# Varying a minibinder against D-lactate dehydratase, residue by residue

The target is D-lactate dehydratase from Rhabditida, or possibly one domain of it: MTKTALIVGSNGSEDIELIVTSDILRRAGIDVTIAGLQDEKHITLARKAILQVDALFKDIAEKEFDAVILPGGQPGSDNLAKDERVGKLLQHHEKEGKIVAAICAAPIAFVSHGIAKQGTLTSYPSVKEKITSAGYNYSEEKVCVWNNVVTSRGPGTAFDFGLKLVELLTDSEKAETVKKALLHDI

The starting design is a 66-residue helical minibinder: SKEEQLRKIAERIERFTKRLKRAMRLVADAKGKKERKEAEKELRSVMENFEEFMARSMREIKEILN

A model of the two together, with the target as the first chain:
């Protein structure tokens, strides 16, 4: 049974985090949709790569996935934190026991939308205070798993983030196979 | 419909049960004090979430059955 994942891309999403996560999940046979938050066919990433998205956010905002994933970057993270449609999507998926995930600065969207309340998150260091002042516990591990919520720290942990998502969506054997194929174990 | 509602609840129970089983397996398979401590922390969190989830699910099922 093919697992599905949504990556909510935005103008200003972090290039490495969006692309590496989508690449890793697709290597595992996961059906990945990259959506554009601004409801346009292209997004300009934080480091200026222009990406054609798979879908407009408006067309998938009420659909269900096995995972919903937020890349970091700015203003990408702020855009995700402000969008009420993202909030409803995340809240529904968390309540249904689906994976909700965010990396780098994107975990601020979990604060804004009330995701993983009183749980444990990690993030890019510069947004730690925003998370802890909102009452969350904070981890400095590369990838933090709390219930069905997954967070990670930045571009340098994007591989660890993607591999953890593969493990949770499929199994540890699949994750190890992908890890070796990526040469991430050397 | 009631049939669709029950099917969705059953699928949700399966997802939460799988997560609980994973958390228990991680504790059982841990190979050191640090790994075991982290696995036990996750298991406690998953157990609390599971209890709240099951209480909610049981209320929903009772409402469907009247």
């Amino acid at each position: 049974m093919t697992k599905t994942a949504l990556i909510v891309g935005s103008n200003g999403s972090e290039d490495i985090e969006l692309i590496v996560t989508s690449d890793i999940l697709r290597r595992a046979g996961i059906d990945v949709t990259i959506a554009g938050l601004q409801d346009e066919k292209h997004i300009t990433l934080a480091r200026k790569a222009i990406l054609q998205v798979d879908a407009l956010f408006k067309d998938i905002a009420e659909k269900e996935f096995d995972a919903v994933i937020l890349p970091g970057g700015q203003p990408g993270s702020d855009n995700l934190a402000k969008d009420e449609r993202v909030g409803k999507l995340l809240q529904h998926h968390e309540k249904e026991g689906k994976i909700v995930a965010a990396i780098c600065a994107a975990p601020i969207a979990f604060v804004s939308h009330g995701i993983a309340k009183q749980g444990t998150l990690t993030s890019y260091p510069s947004v730690k205070e925003k998370i802890t002042s909102a009452g969350y516990n904070y981890s400095e591990e590369k990838v933090c798993v709390w219930n069905n919520v997954v967070t990670s720290r930045g571009p340098g942990t994007a591989f660890d983030f993607g591999l953890k998502l593969v493990e949770l969506l499929t199994d540890s054997e699949k994750a190890e196979t992908v890890k070796k194929a990526l040469l991430h174990d050397i | 419909s009631k049939e669709e509602q029950l099917r969705k609840i059953a699928e949700r129970i399966e997802r939460f049960t799988k997560r609980l089983k994973r958390a228990m397996r991680l504790v059982a398979d841990a190979k050191g004090k640090k790994e075991r401590k982290e696995a036990e922390k996750e298991l406690r969190s998953v157990m609390e979430n599971f209890e709240e989830f099951m209480a909610r699910s049981m209320r929903e099922i009772k409402e469907i059955l009247n």

On the target, one part of the site is a helical stretch, Glu94, Lys95 and Glu96, which leads through the loop residue Gly97 to Lys98 in a strand. The other part comprises Val145 and Trp146 in a strand, along with the loop residues Gln118, Asn137, Asn147 and Asn148.

Each variant makes one replacement in the best design so far. All structures and changes in binding are computed, and none has been checked by measurement.

## 1. Arginine 19 to isoleucine

Arg19 sits in the binder's first helix. It has no contacts we can trust, because the starting design cannot be placed reliably on the target. Does changing it to isoleucine loosen the binder's hold? No, the predicted hold becomes far firmer.

The binder now takes up a definite position, with Ile19 resting against the target's Asn147 and Asn148. A compact hydrophobic side chain probably fits this loop better than a long, charged one, since even polar residues offer surfaces to pack against. This variant becomes the best design so far.

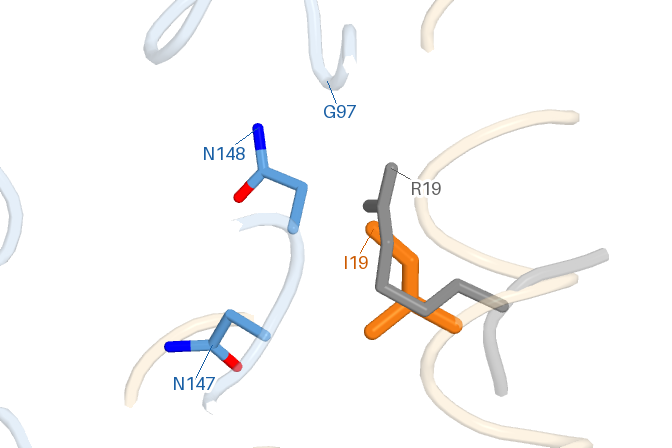
Arginine 19 to isoleucine, with the old side chain in gray, the new one in orange and the target's Gly97, Asn147 and Asn148 in blue. Dashes in these pictures mark polar contacts in a single prediction; some don't hold up in repeat predictions, and the text doesn't count them.

## 2. Arginine 15 to tyrosine

Arg15, a turn earlier in the same helix, forms a salt bridge with the target's Glu96 and a hydrogen bond to its backbone. It also lies against the target's Gly97 and Lys98, close to the lysine's like charge. Is the tyrosine variant predicted to bind more strongly? No, it appears to bind far more weakly.

No dependable binding arrangement emerges. Tyrosine removes the repulsion with Lys98, but losing the attraction to Glu96 probably costs more. Arg15 stays.

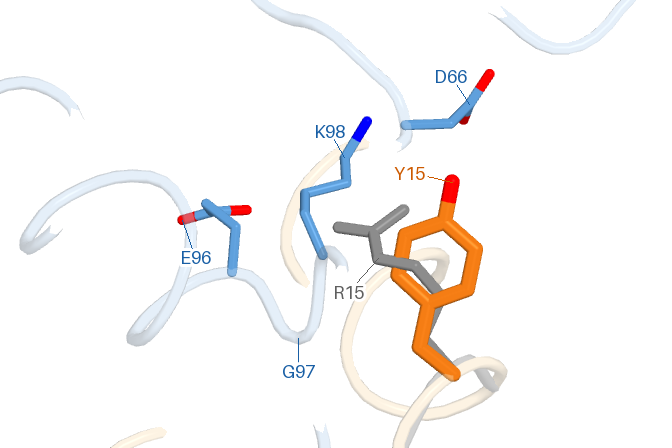
Arginine 15 to tyrosine, overlaid on the earlier pose beside the target's Asp66, Glu96, Gly97 and Lys98.

## 3. Phenylalanine 16 to proline

Phe16, in the binder's first helix, lays its ring against the target's Lys95, Glu96 and Gly97. Does proline here bring a gain in affinity? No, predicted affinity falls steeply.

The binder's placement becomes uncertain. Proline cannot cover the same surface, and it lacks the backbone NH that a helix uses for hydrogen bonding. Either problem could be responsible, and Phe16 is kept.

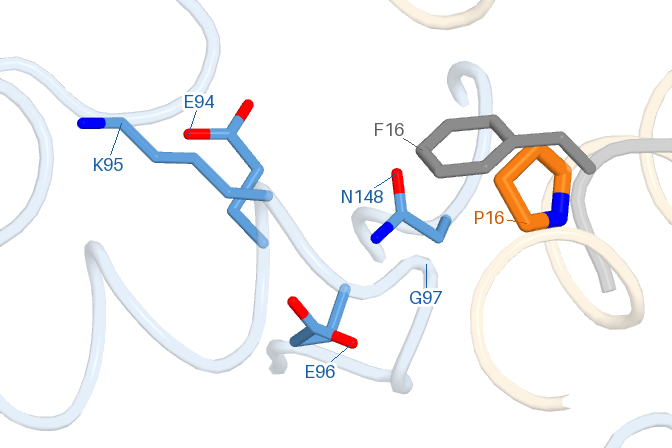
Phenylalanine 16 to proline, superimposed on the earlier pose with the target's Glu94 through Gly97 and Asn148.

## 4. Isoleucine 19 to valine

The binder's Ile19 meets the target's Asn147 and Asn148. With valine in its place, how does the binder compare with the best design so far? It is predicted to bind much worse.

Valine is also branched and hydrophobic, and only one carbon smaller, yet the complex is no longer well defined. Isoleucine's extra reach may be needed to meet the loop, so Ile19 remains.

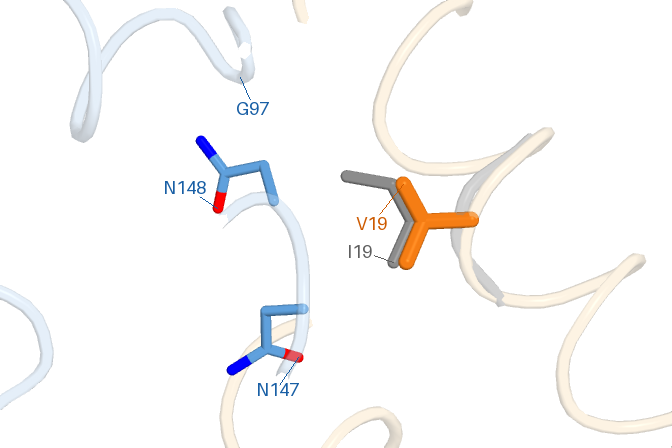
Isoleucine 19 to valine, overlaid on the earlier pose near the target's Gly97, Asn147 and Asn148.

## 5. Isoleucine 19 to threonine

Threonine puts a hydroxyl group where the binder's Ile19 touches the target's Asn147 and Asn148. Does this replacement weaken the hold? Yes, the modelled hold is greatly reduced.

A hydroxyl could in principle hydrogen bond to asparagine, but there is no trustworthy structure in which to look for that. Being shorter and more polar, threonine probably gives up too much packing. The design keeps Ile19.

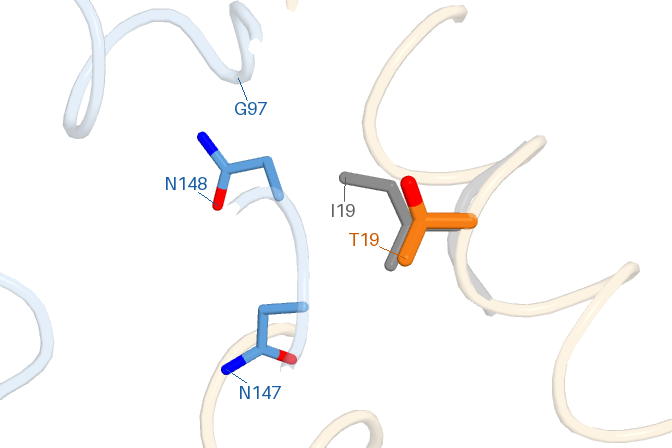
Isoleucine 19 to threonine, set onto the earlier pose with the target's Gly97, Asn147 and Asn148.

## 6. Arginine 15 to glutamine

The binder's Arg15 engages both the charge and the backbone of the target's Glu96. Is a variant with glutamine expected to bind more strongly? No, it comes out far weaker.

Where this variant would sit is unclear. Glutamine can still donate hydrogen bonds but, like tyrosine, it is neutral. The two results suggest that arginine's positive charge, perhaps together with its length, matters here. Arg15 is retained.

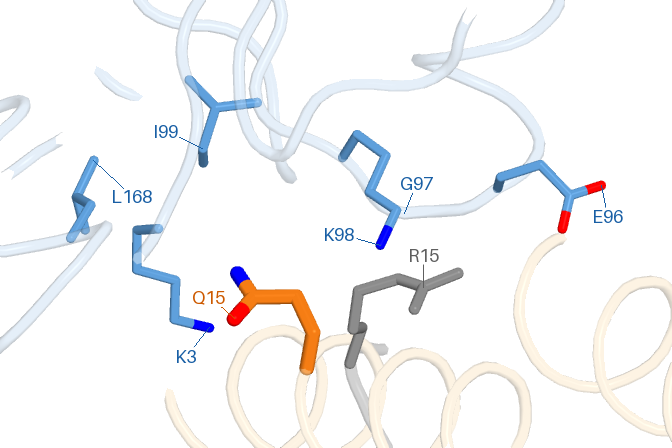
Arginine 15 to glutamine, with target residues including Glu96, Gly97 and Lys98.

## 7. Isoleucine 19 to glutamate

This replacement swaps the binder's Ile19, a hydrocarbon side chain against the target's Asn147 and Asn148, for an acidic one. Does affinity gain from it? No, computed affinity drops sharply.

The binder finds no convincing position. Pulling a carboxylate away from water is costly, and the neutral asparagines offer no opposite charge in return, which may explain the loss. Ile19 carries on.

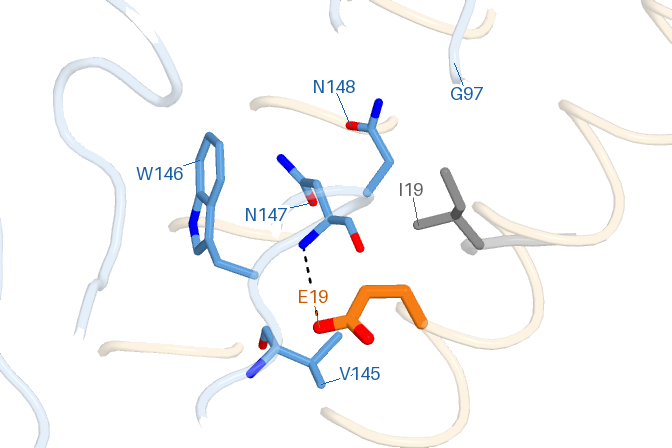
Isoleucine 19 to glutamate, beside the target's Gly97 and Val145 through Asn148.

## 8. Phenylalanine 16 to glutamate

The binder's Phe16 covers the end of the target's helix, from Lys95 to Gly97. After a change to glutamate, how does binding compare with the best design so far? The prediction is far worse.

No contacts can be assigned with confidence. Although the target's Lys95 is a possible partner, glutamate gives up the broad ring and brings negative charge toward the target's Glu96, both plausible penalties. Phe16 stays.

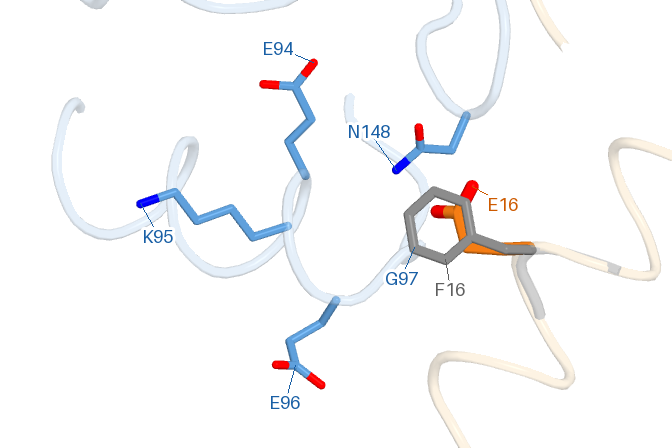
Phenylalanine 16 to glutamate, overlaid on the earlier pose by the target's Glu94 through Gly97 and Asn148.

## 9. Phenylalanine 16 to serine

Serine is a small, uncharged substitute for the binder's Phe16, which leans on the target's Lys95, Glu96 and Gly97. Does it reduce the binder's grip? Yes, the predicted grip is much weaker.

Again the complex is poorly defined. Proline, glutamate and serine have very different chemistry, so the simplest reading is that all three suffer from losing the large nonpolar ring. Phe16 remains in place.

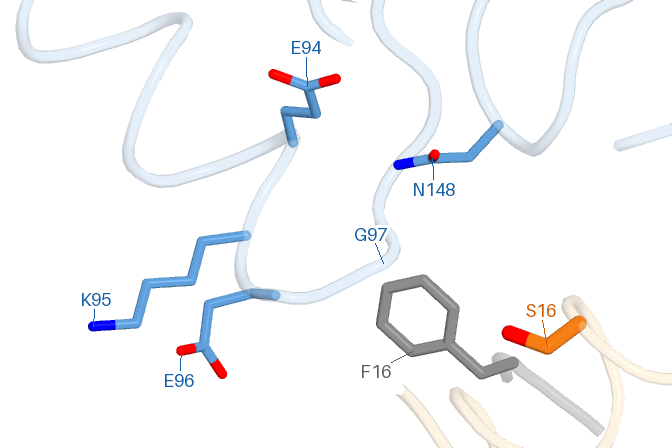
Phenylalanine 16 to serine, with the target's Glu94 through Gly97 and Asn148.

## 10. Valine 46 to alanine

Val46, in the binder's second helix, presses against the target's Asn147. Is the alanine variant predicted to bind more strongly? Yes, it appears to.

Ala46 only grazes Asn147, so added contact at this position does not explain the gain. Alanine favors helices more than valine does, and its small size may let the neighboring residues settle more comfortably. This variant, with Ile19 and Ala46, is now the best design so far.

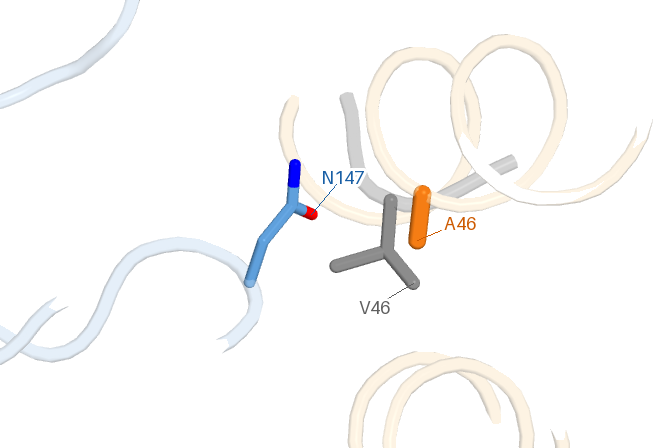
Valine 46 to alanine, next to the target's Asn147.

## 11. Arginine 56 to tyrosine

Arg56, further along the binder's second helix, lies against the target's Lys95 and hydrogen bonds to its backbone. Is tyrosine a replacement that raises affinity? No, it lowers the predicted affinity.

Tyr56 still touches Lys95, but the hydrogen bond is gone. Backbone carbonyls near the end of a helix are often free to accept such bonds, and flexible arginine is probably better placed to supply one. Arg56 is kept.

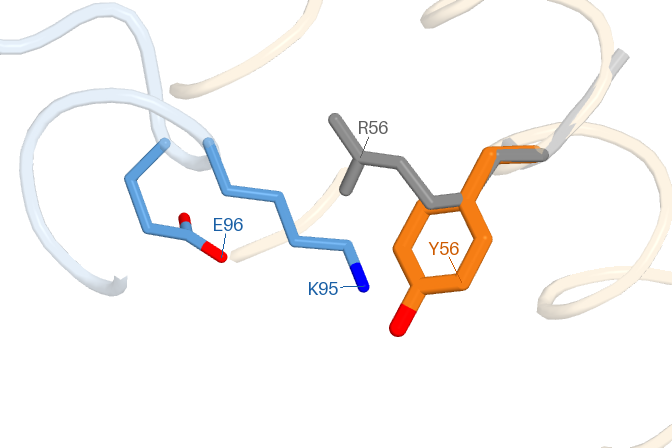
Arginine 56 to tyrosine, beside the target's Lys95 and Glu96.

## 12. Arginine 12 to tryptophan

Arg12, in the binder's first helix, rests on the target's Glu96 and forms a salt bridge with it. How does a tryptophan variant compare with the best design so far? It is expected to bind far worse.

The binder no longer docks in a reliable way. Tryptophan cannot replace the charge pairing, and its rigid bulk may also be hard to accommodate. Arg12 stays.

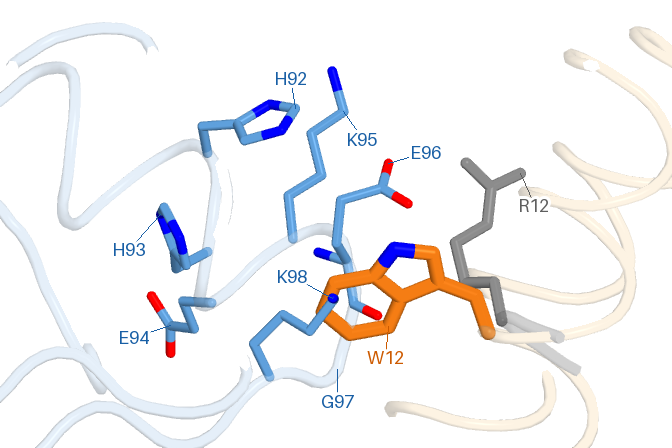
Arginine 12 to tryptophan, superimposed on the earlier pose with the target's His92 through Lys98.

## 13. Phenylalanine 53 to methionine

Phe53 belongs to the binder's second helix and makes no consistent contact with the target. Does changing it to methionine loosen the hold? No, the computed hold becomes much firmer.

Met53 has no lasting contact either, but the interface shifts elsewhere. The binder's Glu42 gains a hydrogen bond to the backbone of the target's Asn147, and the binder's Ser45 also bonds to that asparagine. Meanwhile, the binder's Arg12 loses its packing against the target's Glu96 while keeping the salt bridge.

The effect seems indirect: flexible methionine may let the binder's helices adjust and present the second one better to the loop. Met53 joins Ile19 and Ala46 in the best design so far.

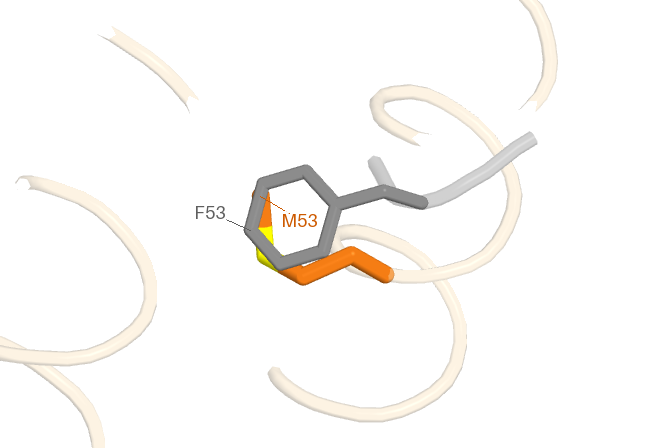
Phenylalanine 53 to methionine, with no target residue near enough to be drawn.

## 14. Arginine 56 to tyrosine, alongside Met53

With Met53 present, the binder's Arg56 still touches the target's Lys95 and bonds to its backbone, and their positive charges now lie close together. Is the tyrosine variant predicted to bind more strongly in this setting? No, it appears far weaker.

Tyr56 keeps no regular contact with the target, although the binder's Arg12 regains its packing on the target's Glu96. Tyrosine loses the backbone hydrogen bond in both settings, and losing the packing too may explain the larger penalty here. Arg56 is retained.

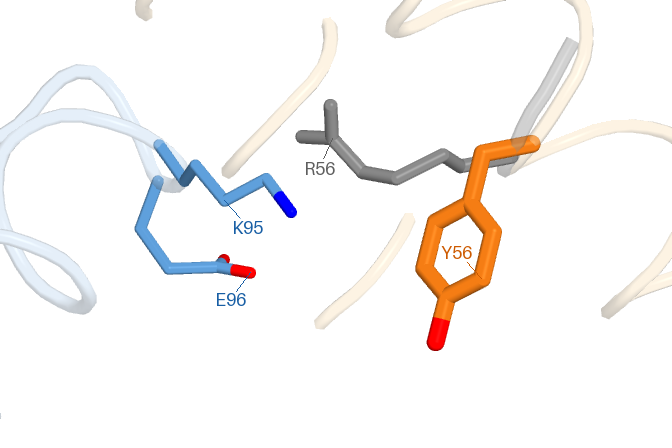
Arginine 56 to tyrosine, shown with the target's Lys95 and Glu96.

## 15. Arginine 22 to isoleucine

Arg22, in the binder's first helix, leans against the target's hydrophobic Val145. Does isoleucine bring a gain in affinity? No, modelled affinity falls a long way.

Ile22 touches the target's Glu167 instead. The binder's Arg15 also loses its salt bridge to the target's Glu96, and its Phe16 loses contact with the target's Lys95. This suggests that the whole binder shifts, and that arginine's long side chain helps keep it aligned. Arg22 stays.

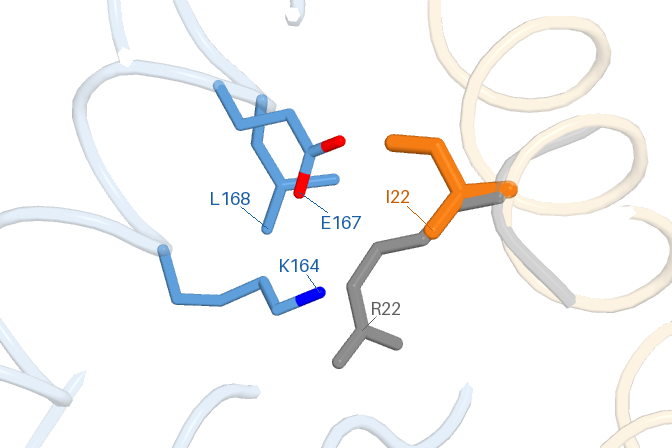
Arginine 22 to isoleucine, with the earlier binder overlaid on the new pose near the target's Lys164, Glu167 and Leu168.

## 16. Serine 45 to methionine

Ser45, in the binder's second helix, touches the target's Trp146 and hydrogen bonds to its Asn147. With methionine here, how does the binder compare with the best design so far? It is predicted to bind worse.

Met45 keeps the contact with Trp146 but loses the hydrogen bond. Its larger nonpolar surface apparently does not make up for the missing hydroxyl, so Ser45 is kept.

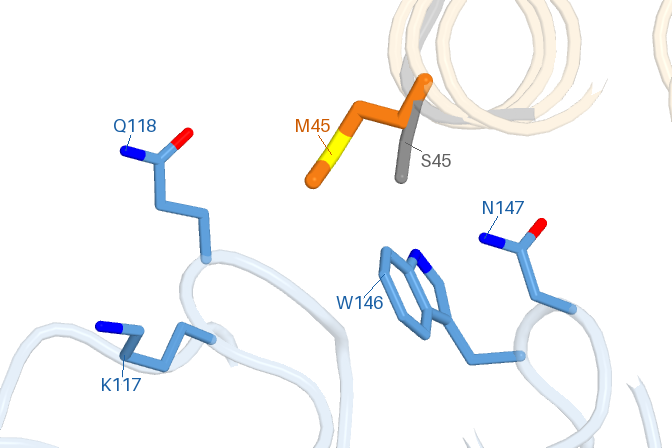
Serine 45 to methionine, among the target's Lys117, Gln118, Trp146 and Asn147.

## What this target wants from a binder

The best design overall is variant 13, which carries Ile19, Ala46 and Met53 and is predicted to bind far better than the start, through a confidently modelled interface.

Its sequence is: SKEEQLRKIAERIERFTKILKRAMRLVADAKGKKERKEAEKELRSAMENFEEMMARSMREIKEILN

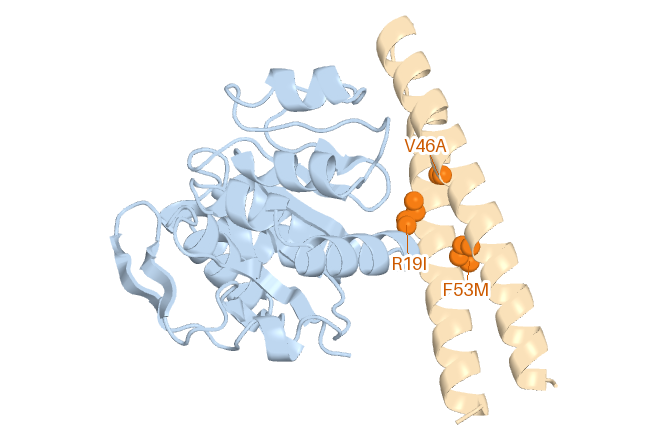
The whole final complex, with the target in pale blue, the binder in pale orange and the side chains that differ from the start as orange spheres.

Around the target's Lys95, Glu96 and Gly97, the predictions favor positive charge flanking a large ring. The binder's Arg12 and Arg15 pair with Glu96, its Arg15 and Arg56 hydrogen bond to the target's backbone, and its Phe16 covers the end of the helix.

Along the target's Val145 to Asn148, they favor a close fit. The binder's Ile19 suits the asparagines better than any smaller, polar or charged alternative tried, and its Arg22 reaches Val145. The binder's Glu42 and Ser45 lie against Trp146 and hydrogen bond to Asn147, although Glu42 is never varied. In the second helix, small Ala46 and flexible Met53 are preferred despite having little or no contact with the target.

The predictions argue against neutralizing the interface arginines, removing the ring at binder position 16, shortening Ile19, or trading a hydrogen bond at position 45 or 56 for packing alone.